# Editing a nanobody against a DUF465 protein

The target is a small, largely helical DUF465 domain-containing protein from Rhodocyclales.

Target sequence: MSDMFEEAINLRHRLDVLRAEHRELDNAISRLSCAPDEDELAMRRLKKRKLIVRDRITLIERVLRPESPA

Starting nanobody: QVQLVESGGGLVQAGGSLRLSCAASGNTSGVVRVGWYRQTPGSQRELVATINLAIPDTAGNTNYVDSVKGRFTISGDNAKNTVYLQMSSLKPEDTAVYYCNLDKLSLERPRLYDYWGQGTQVTVSS

The site joins the target's N-terminal residues and first helix to a later helical stretch, around D55 to L64, and the loop beyond it. All structures and binding changes here are computed by modelling and scoring the interface, with nothing measured in the lab.

Numbering runs sequentially along each chain, without an antibody scheme. Every edit is in one of the nanobody's binding loops, CDR1 to CDR3, and each candidate is compared with the template, the best design so far.

## S29R, R33K, L105M and L107I

What happens when S29R and R33K in CDR1 join L105M and L107I in CDR3?

Prediction: A gain in binding. R29 forms a salt bridge with target E7, which serine only grazed, while K33 gives up arginine's bridge to target E67. M105 keeps leucine's contacts with target L11 and L59. I107 retains target R56 and I60 and also reaches R14. The added charge pair and broader packing may both help, though neither is isolated. All four edits enter the template.

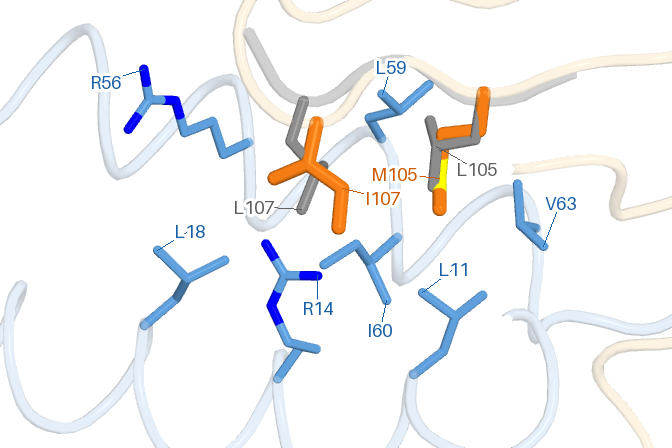
L107I and L105M near L11, R14, R56, L59 and I60, with old side chains gray, new ones orange and target residues blue. These views use one predicted model apiece and draw its polar contacts as dashes; some don't hold up in repeat predictions, and the text doesn't count them.

## L53I and S106G

How does the template respond to L53I in CDR2 with S106G in CDR3?

Prediction: A large loss, and the model cannot place the nanobody reliably. L53 had rested against target F5, while S106 only brushed target L59. Branching nearer the backbone or a more flexible CDR3 might be responsible, but no dependable contacts remain to explain the result.

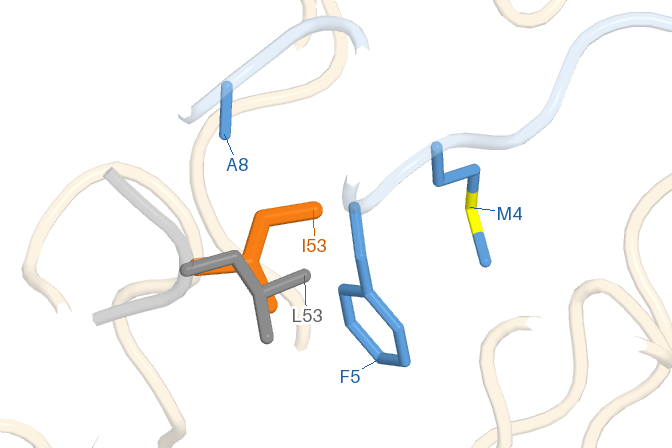
L53I beside target M4, F5 and A8.

## R29Y and P110Y

What do tyrosines do in CDR1 and CDR3, through R29Y and P110Y?

Prediction: The pair is expected to reduce affinity. Y29 trades the salt bridge with target E7 for a hydrogen bond. P110 lay against target D55, R56 and L59; Y110 instead meets L18, R56 and I60 and hydrogen-bonds to R14. Binder I107 loses its hold on R56 and I60, suggesting that the ring displaces a useful neighbor.

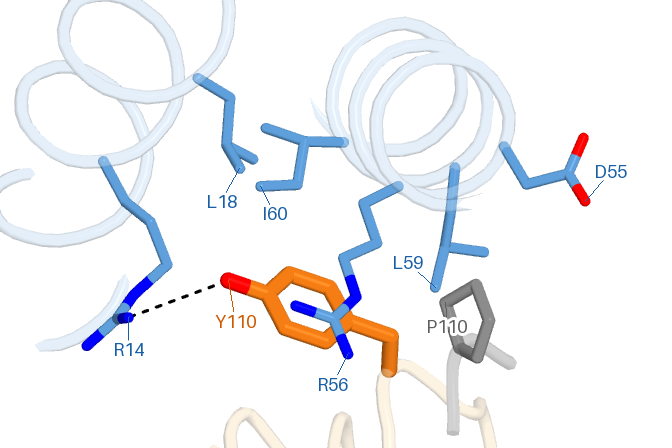
P110Y among target R14, L18, R56 and I60.

## M105I and P110V

How do two branched side chains in CDR3, M105I and P110V, fare?

Prediction: The effect is positive. I105 keeps target L11 and L59 and adds I60, while V110 preserves proline's contacts. Elsewhere, binder A54 meets target A8, and framework N81 hydrogen-bonds to the backbone of target M4. Compact hydrocarbon side chains seem to suit this nonpolar helical face. Both edits are carried forward.

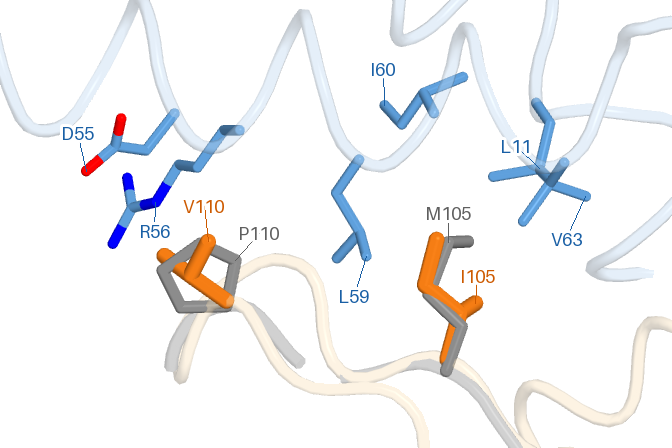
M105I and P110V against target L11, D55, R56, L59 and I60.

## V31L and E108R

What follows from V31L in CDR1 and a charge reversal in CDR3, E108R?

Prediction: This candidate is far inferior by the score. L31 still contacts target M4, but the hydrogen bonds from binder G30 to target E7 and binder N81 to M4 disappear. R108 loses the backbone hydrogen bond that E108 made with target R56. A shifted CDR1 and repulsion between arginines are both plausible causes.

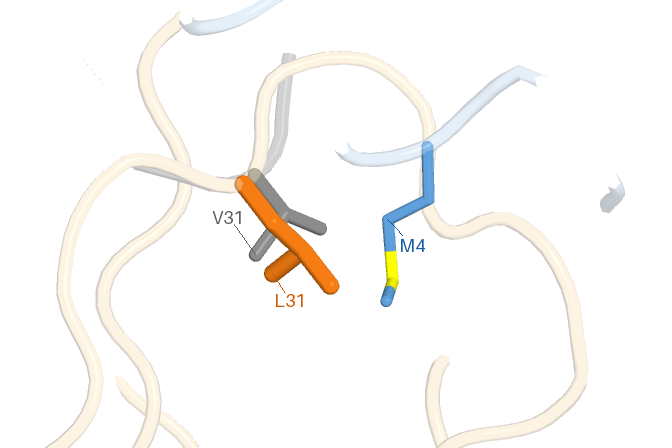
V31L beside target M4.

## L53D, I55V, I105T and S106A

Where do L53D and I55V in CDR2, with I105T and S106A in CDR3, take the design?

Prediction: They are predicted to impair binding severely, leaving the docking uncertain. I55 and S106 had only marginal contacts. However, L53 met target F5, and I105 met target L11, L59 and I60, so aspartate and threonine bring polar groups to greasy surfaces. That may be costly, although the four edits cannot be separated.

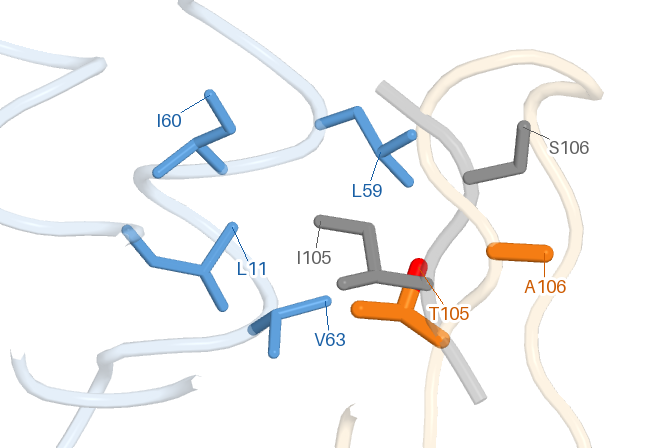
I105T and S106A near target L11, L59, I60 and V63.

## I105N, S106R, I107N and L112Q

What does a more polar CDR3, with I105N, S106R, I107N and L112Q, bring?

Prediction: A steep loss, with no trustworthy placement. In the template, I105, I107 and L112 together cover target L11, L59, I60 and V63. Amides would probably pay to shed water there without finding hydrogen-bond partners. The role of R106, at a position with little contact, is unclear.

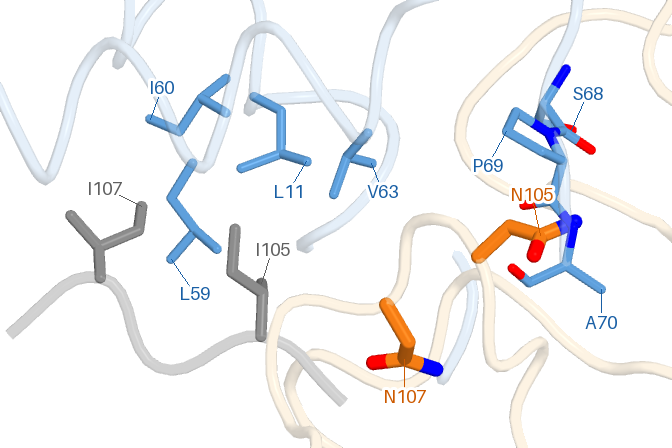
I107N and I105N laid onto the earlier design's pose, with target L11, L59, I60 and V63.

## K33E and L53Y

How does K33E in CDR1 combine with L53Y in CDR2?

Prediction: The effect is negative. Neither K33 nor E33 holds a consistent target contact, and Y53 meets target F5 as leucine did. Binder V31 and V32 gain contacts, but N52 loses its hydrogen bond to the backbone of target V63, A54 leaves target A8, and I105 leaves target I60. The larger ring may shift how the nanobody sits.

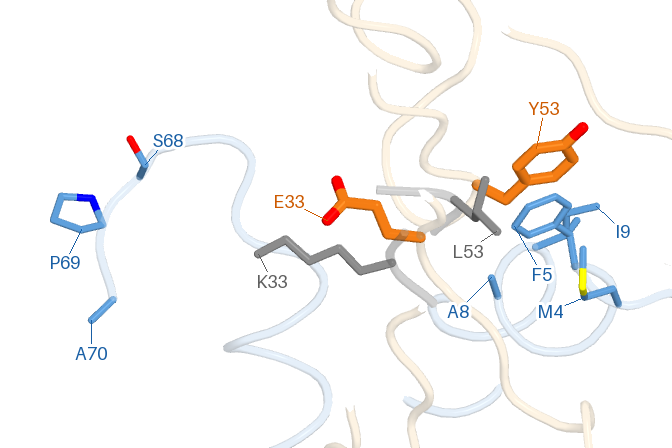
L53Y and K33E, with target M4, F5, A8 and P69.

## G30R and A54F

What happens when two small residues grow, with G30R in CDR1 and A54F in CDR2?

Prediction: Affinity is expected to fall sharply. F54 expands alanine's contact with target A8 to include E7, L11 and L64. Yet R30 loses glycine's backbone hydrogen bond to E7 and brings a positive charge close to target R14. Repulsion or crowding may outweigh the extra packing.

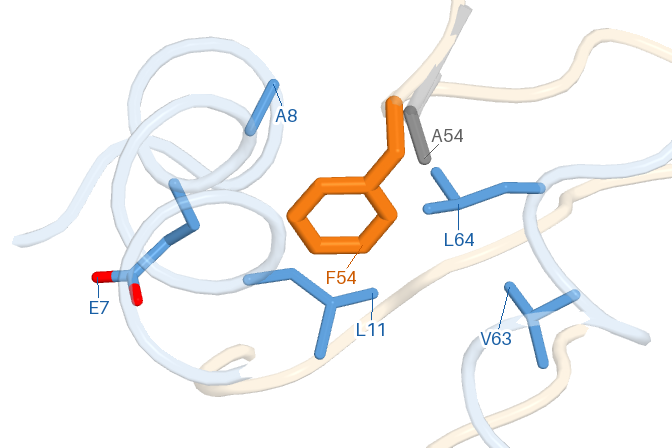
A54F among target E7, A8, L11 and L64.

## V32L and R111T

What is the effect of V32L in CDR1 alongside R111T in CDR3?

Prediction: A large loss. L32 still meets target V63, and position 111 only skims target L59 with either side chain. The losses lie elsewhere: binder G30 and N52 give up their hydrogen bonds, and A54 leaves target A8. The longer leucine may push these neighbors out of position.

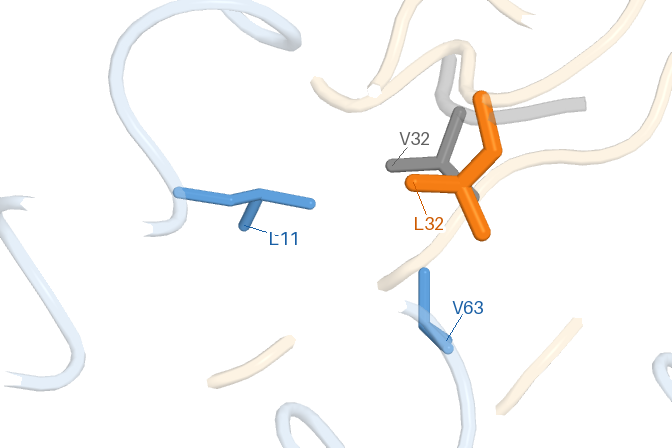
V32L near target L11 and V63.

## R29G and V31L

How does CDR1 take R29G together with V31L?

Prediction: Binding is predicted to be greatly impaired, and no dependable complex emerges. Glycine removes the side chain that paired with target E7 and may loosen the loop, while leucine enlarges the residue facing target M4. V31L has now appeared in two large losses, which casts suspicion on it without isolating it.

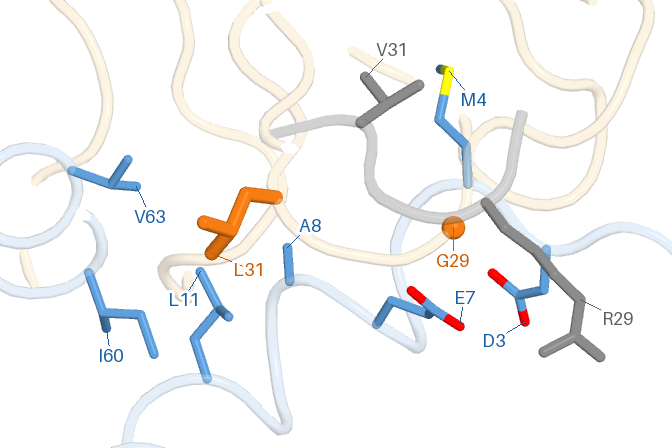
V31L and R29G laid onto the earlier design's pose, with target M4 and E7.

## R29D and I107F

What comes of an acid in CDR1, R29D, and a ring in CDR3, I107F?

Prediction: The effect is strongly negative. D29 puts a like charge beside target E7, where arginine formed a salt bridge. F107 adds target L11 to isoleucine's contacts, but the backbone hydrogen bonds from binder 107 and 108 to target R56 vanish, and I105 leaves target I60. Both repulsion and a displaced CDR3 could contribute.

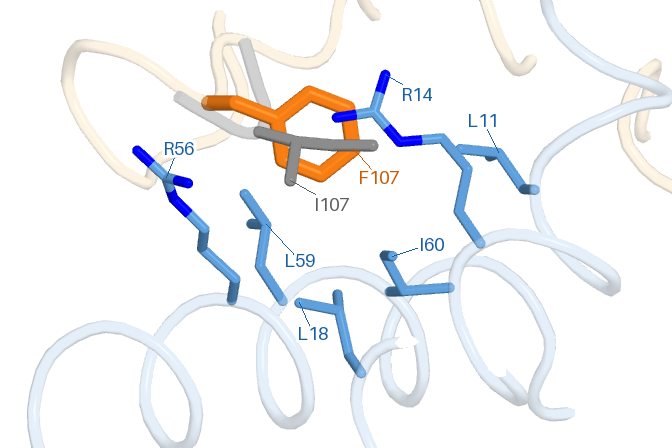
I107F among target L11, R14, R56 and I60.

## I107V and L112K

How do I107V and L112K, both in CDR3, compare with the template?

Prediction: Essentially no change, so the template stays. V107 keeps isoleucine's contacts, including the backbone hydrogen bond to target R56. K112 retains target L59, perhaps through its hydrocarbon stem, but releases V63. Binder I105 trades target I60 for V63, which may compensate.

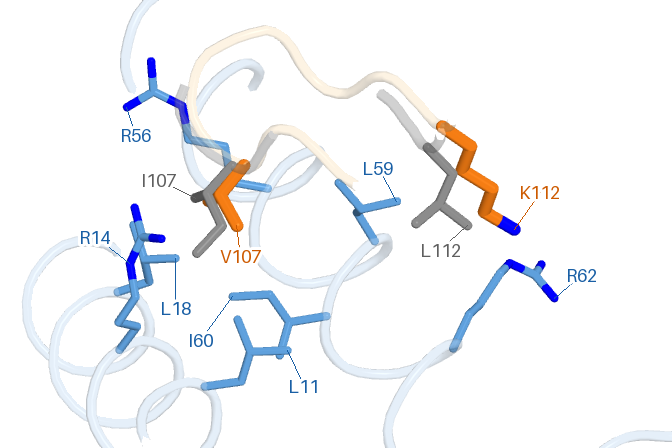
I107V and L112K near target R14, R56, L59 and I60.

## I105Y and E108D

What results from I105Y and E108D within CDR3?

Prediction: A heavy loss, with the nanobody's position unresolved. Tyrosine may be too bulky for isoleucine's place among target L11, L59 and I60. Aspartate keeps the charge of E108, whose backbone bonded to target R56, but its shorter side chain could still alter the loop.

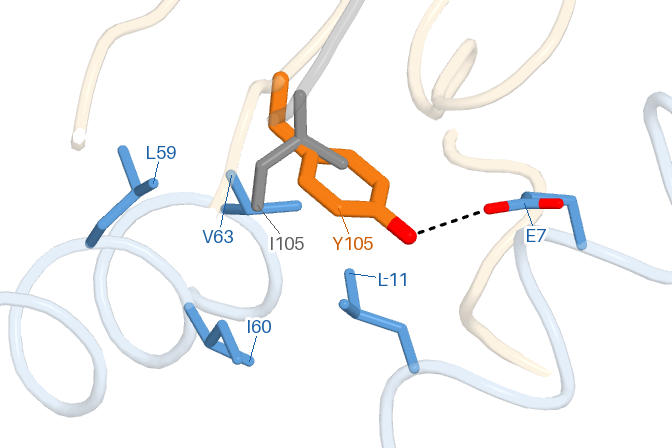
I105Y among target L11, L59, I60 and V63.

## L53G and T58S

What happens when CDR2 is trimmed by L53G and T58S?

Prediction: The pair is expected to enhance affinity. G53 gives up leucine's packing against target F5, but binder V31 and V34 now reach that ring. Position 58 has no lasting target contact before or after. Removing the leucine may let F5 settle against CDR1, consistent with the losses among candidates carrying other side chains at 53. Both edits enter the template.

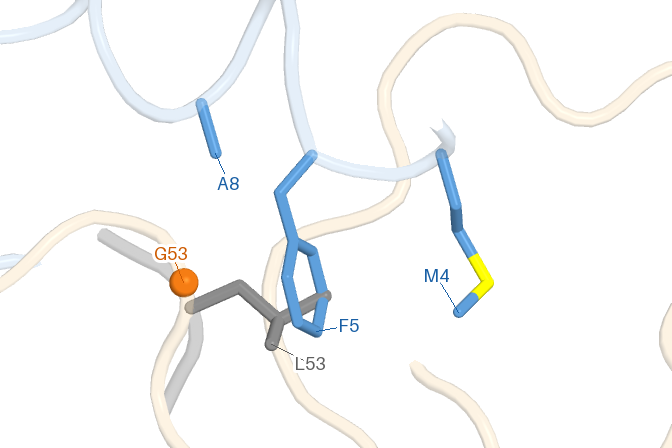
L53G beside target M4, F5 and A8.

## T28I and R29P

What do the neighboring CDR1 edits T28I and R29P achieve?

Prediction: The score is about level, and the template is retained. I28 lies against target M4, which threonine only grazed, while P29 gives up the salt bridge with target E7. New packing may offset the lost charge pair, so that bridge appears replaceable.

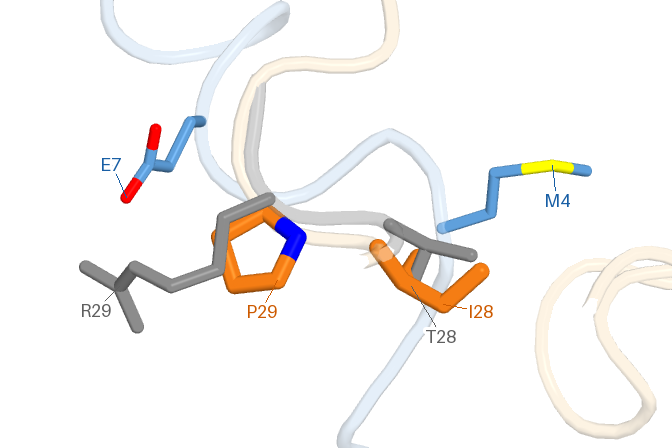
R29P and T28I beside target M4 and E7.

## V31P and I105V

How does the design respond to V31P in CDR1 and I105V in CDR3?

Prediction: It is markedly inferior by the score. P31 keeps target M4 and F5, but binder R29 loses its salt bridge with target E7, perhaps because proline reshapes the loop. V105 retains target L59 while losing L11 and I60, suggesting that valine is too short to span the patch.

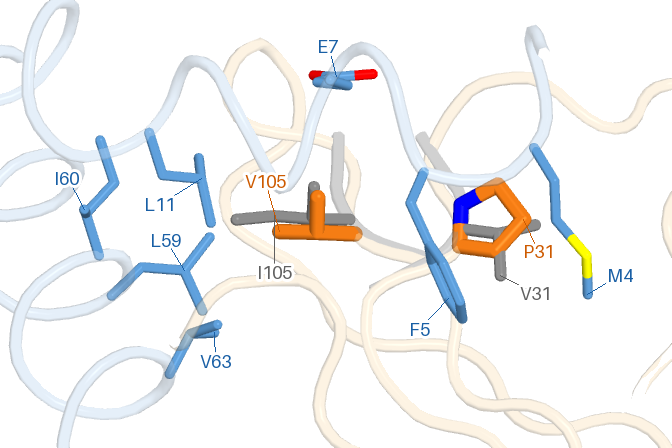
V31P and I105V, with target M4, F5, L11, L59 and I60.

## What this target wants from a binder

The best design overall is the L53G and T58S candidate, carrying S29R, R33K, L53G, T58S, L105I, L107I and P110V relative to the start. It is predicted to bind far better than the starting nanobody, with moderate confidence in its interface.

Final sequence: QVQLVESGGGLVQAGGSLRLSCAASGNTRGVVKVGWYRQTPGSQRELVATINGAIPDSAGNTNYVDSVKGRFTISGDNAKNTVYLQMSSLKPEDTAVYYCNLDKISIERVRLYDYWGQGTQVTVSS

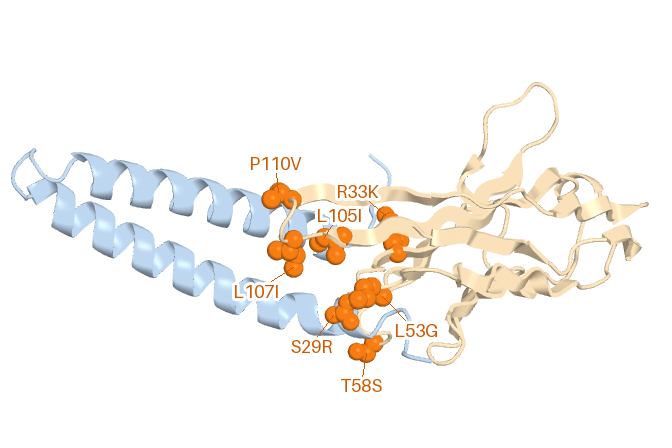
The whole final complex, with the target pale blue, the binder pale orange and side chains that differ from the start as orange spheres.

Since edits always came in groups, single-position preferences remain inferences. In CDR3, the predictions favor medium aliphatic side chains against target L11, L59, I60 and V63: isoleucine at 105, isoleucine or valine at 107, valine at 110, and leucine at 112, where lysine seems tolerated. They also favor keeping S106 and E108, along with the backbone hydrogen bonds to target R56.

Around target M4, F5 and A8, they favor valines at binder 31, 32 and 34, with glycine at 53 and alanine at 54. R29 and G30 engage target E7, binder N52 bonds to the backbone of target V63, and framework N78 and N81 hold that of M4. K33 pairs with target E67 in the final model, though not consistently in earlier ones.

The predictions argue against aromatic rings at 53, 54, 105, 107 and 110, polar residues at 105 and 107, and larger residues at 30 to 32. They also disfavor an acid near target E7 or an added arginine near target R14 or R56. Overall, they favor compact side chains that fit closely while preserving the surrounding hydrogen bonds.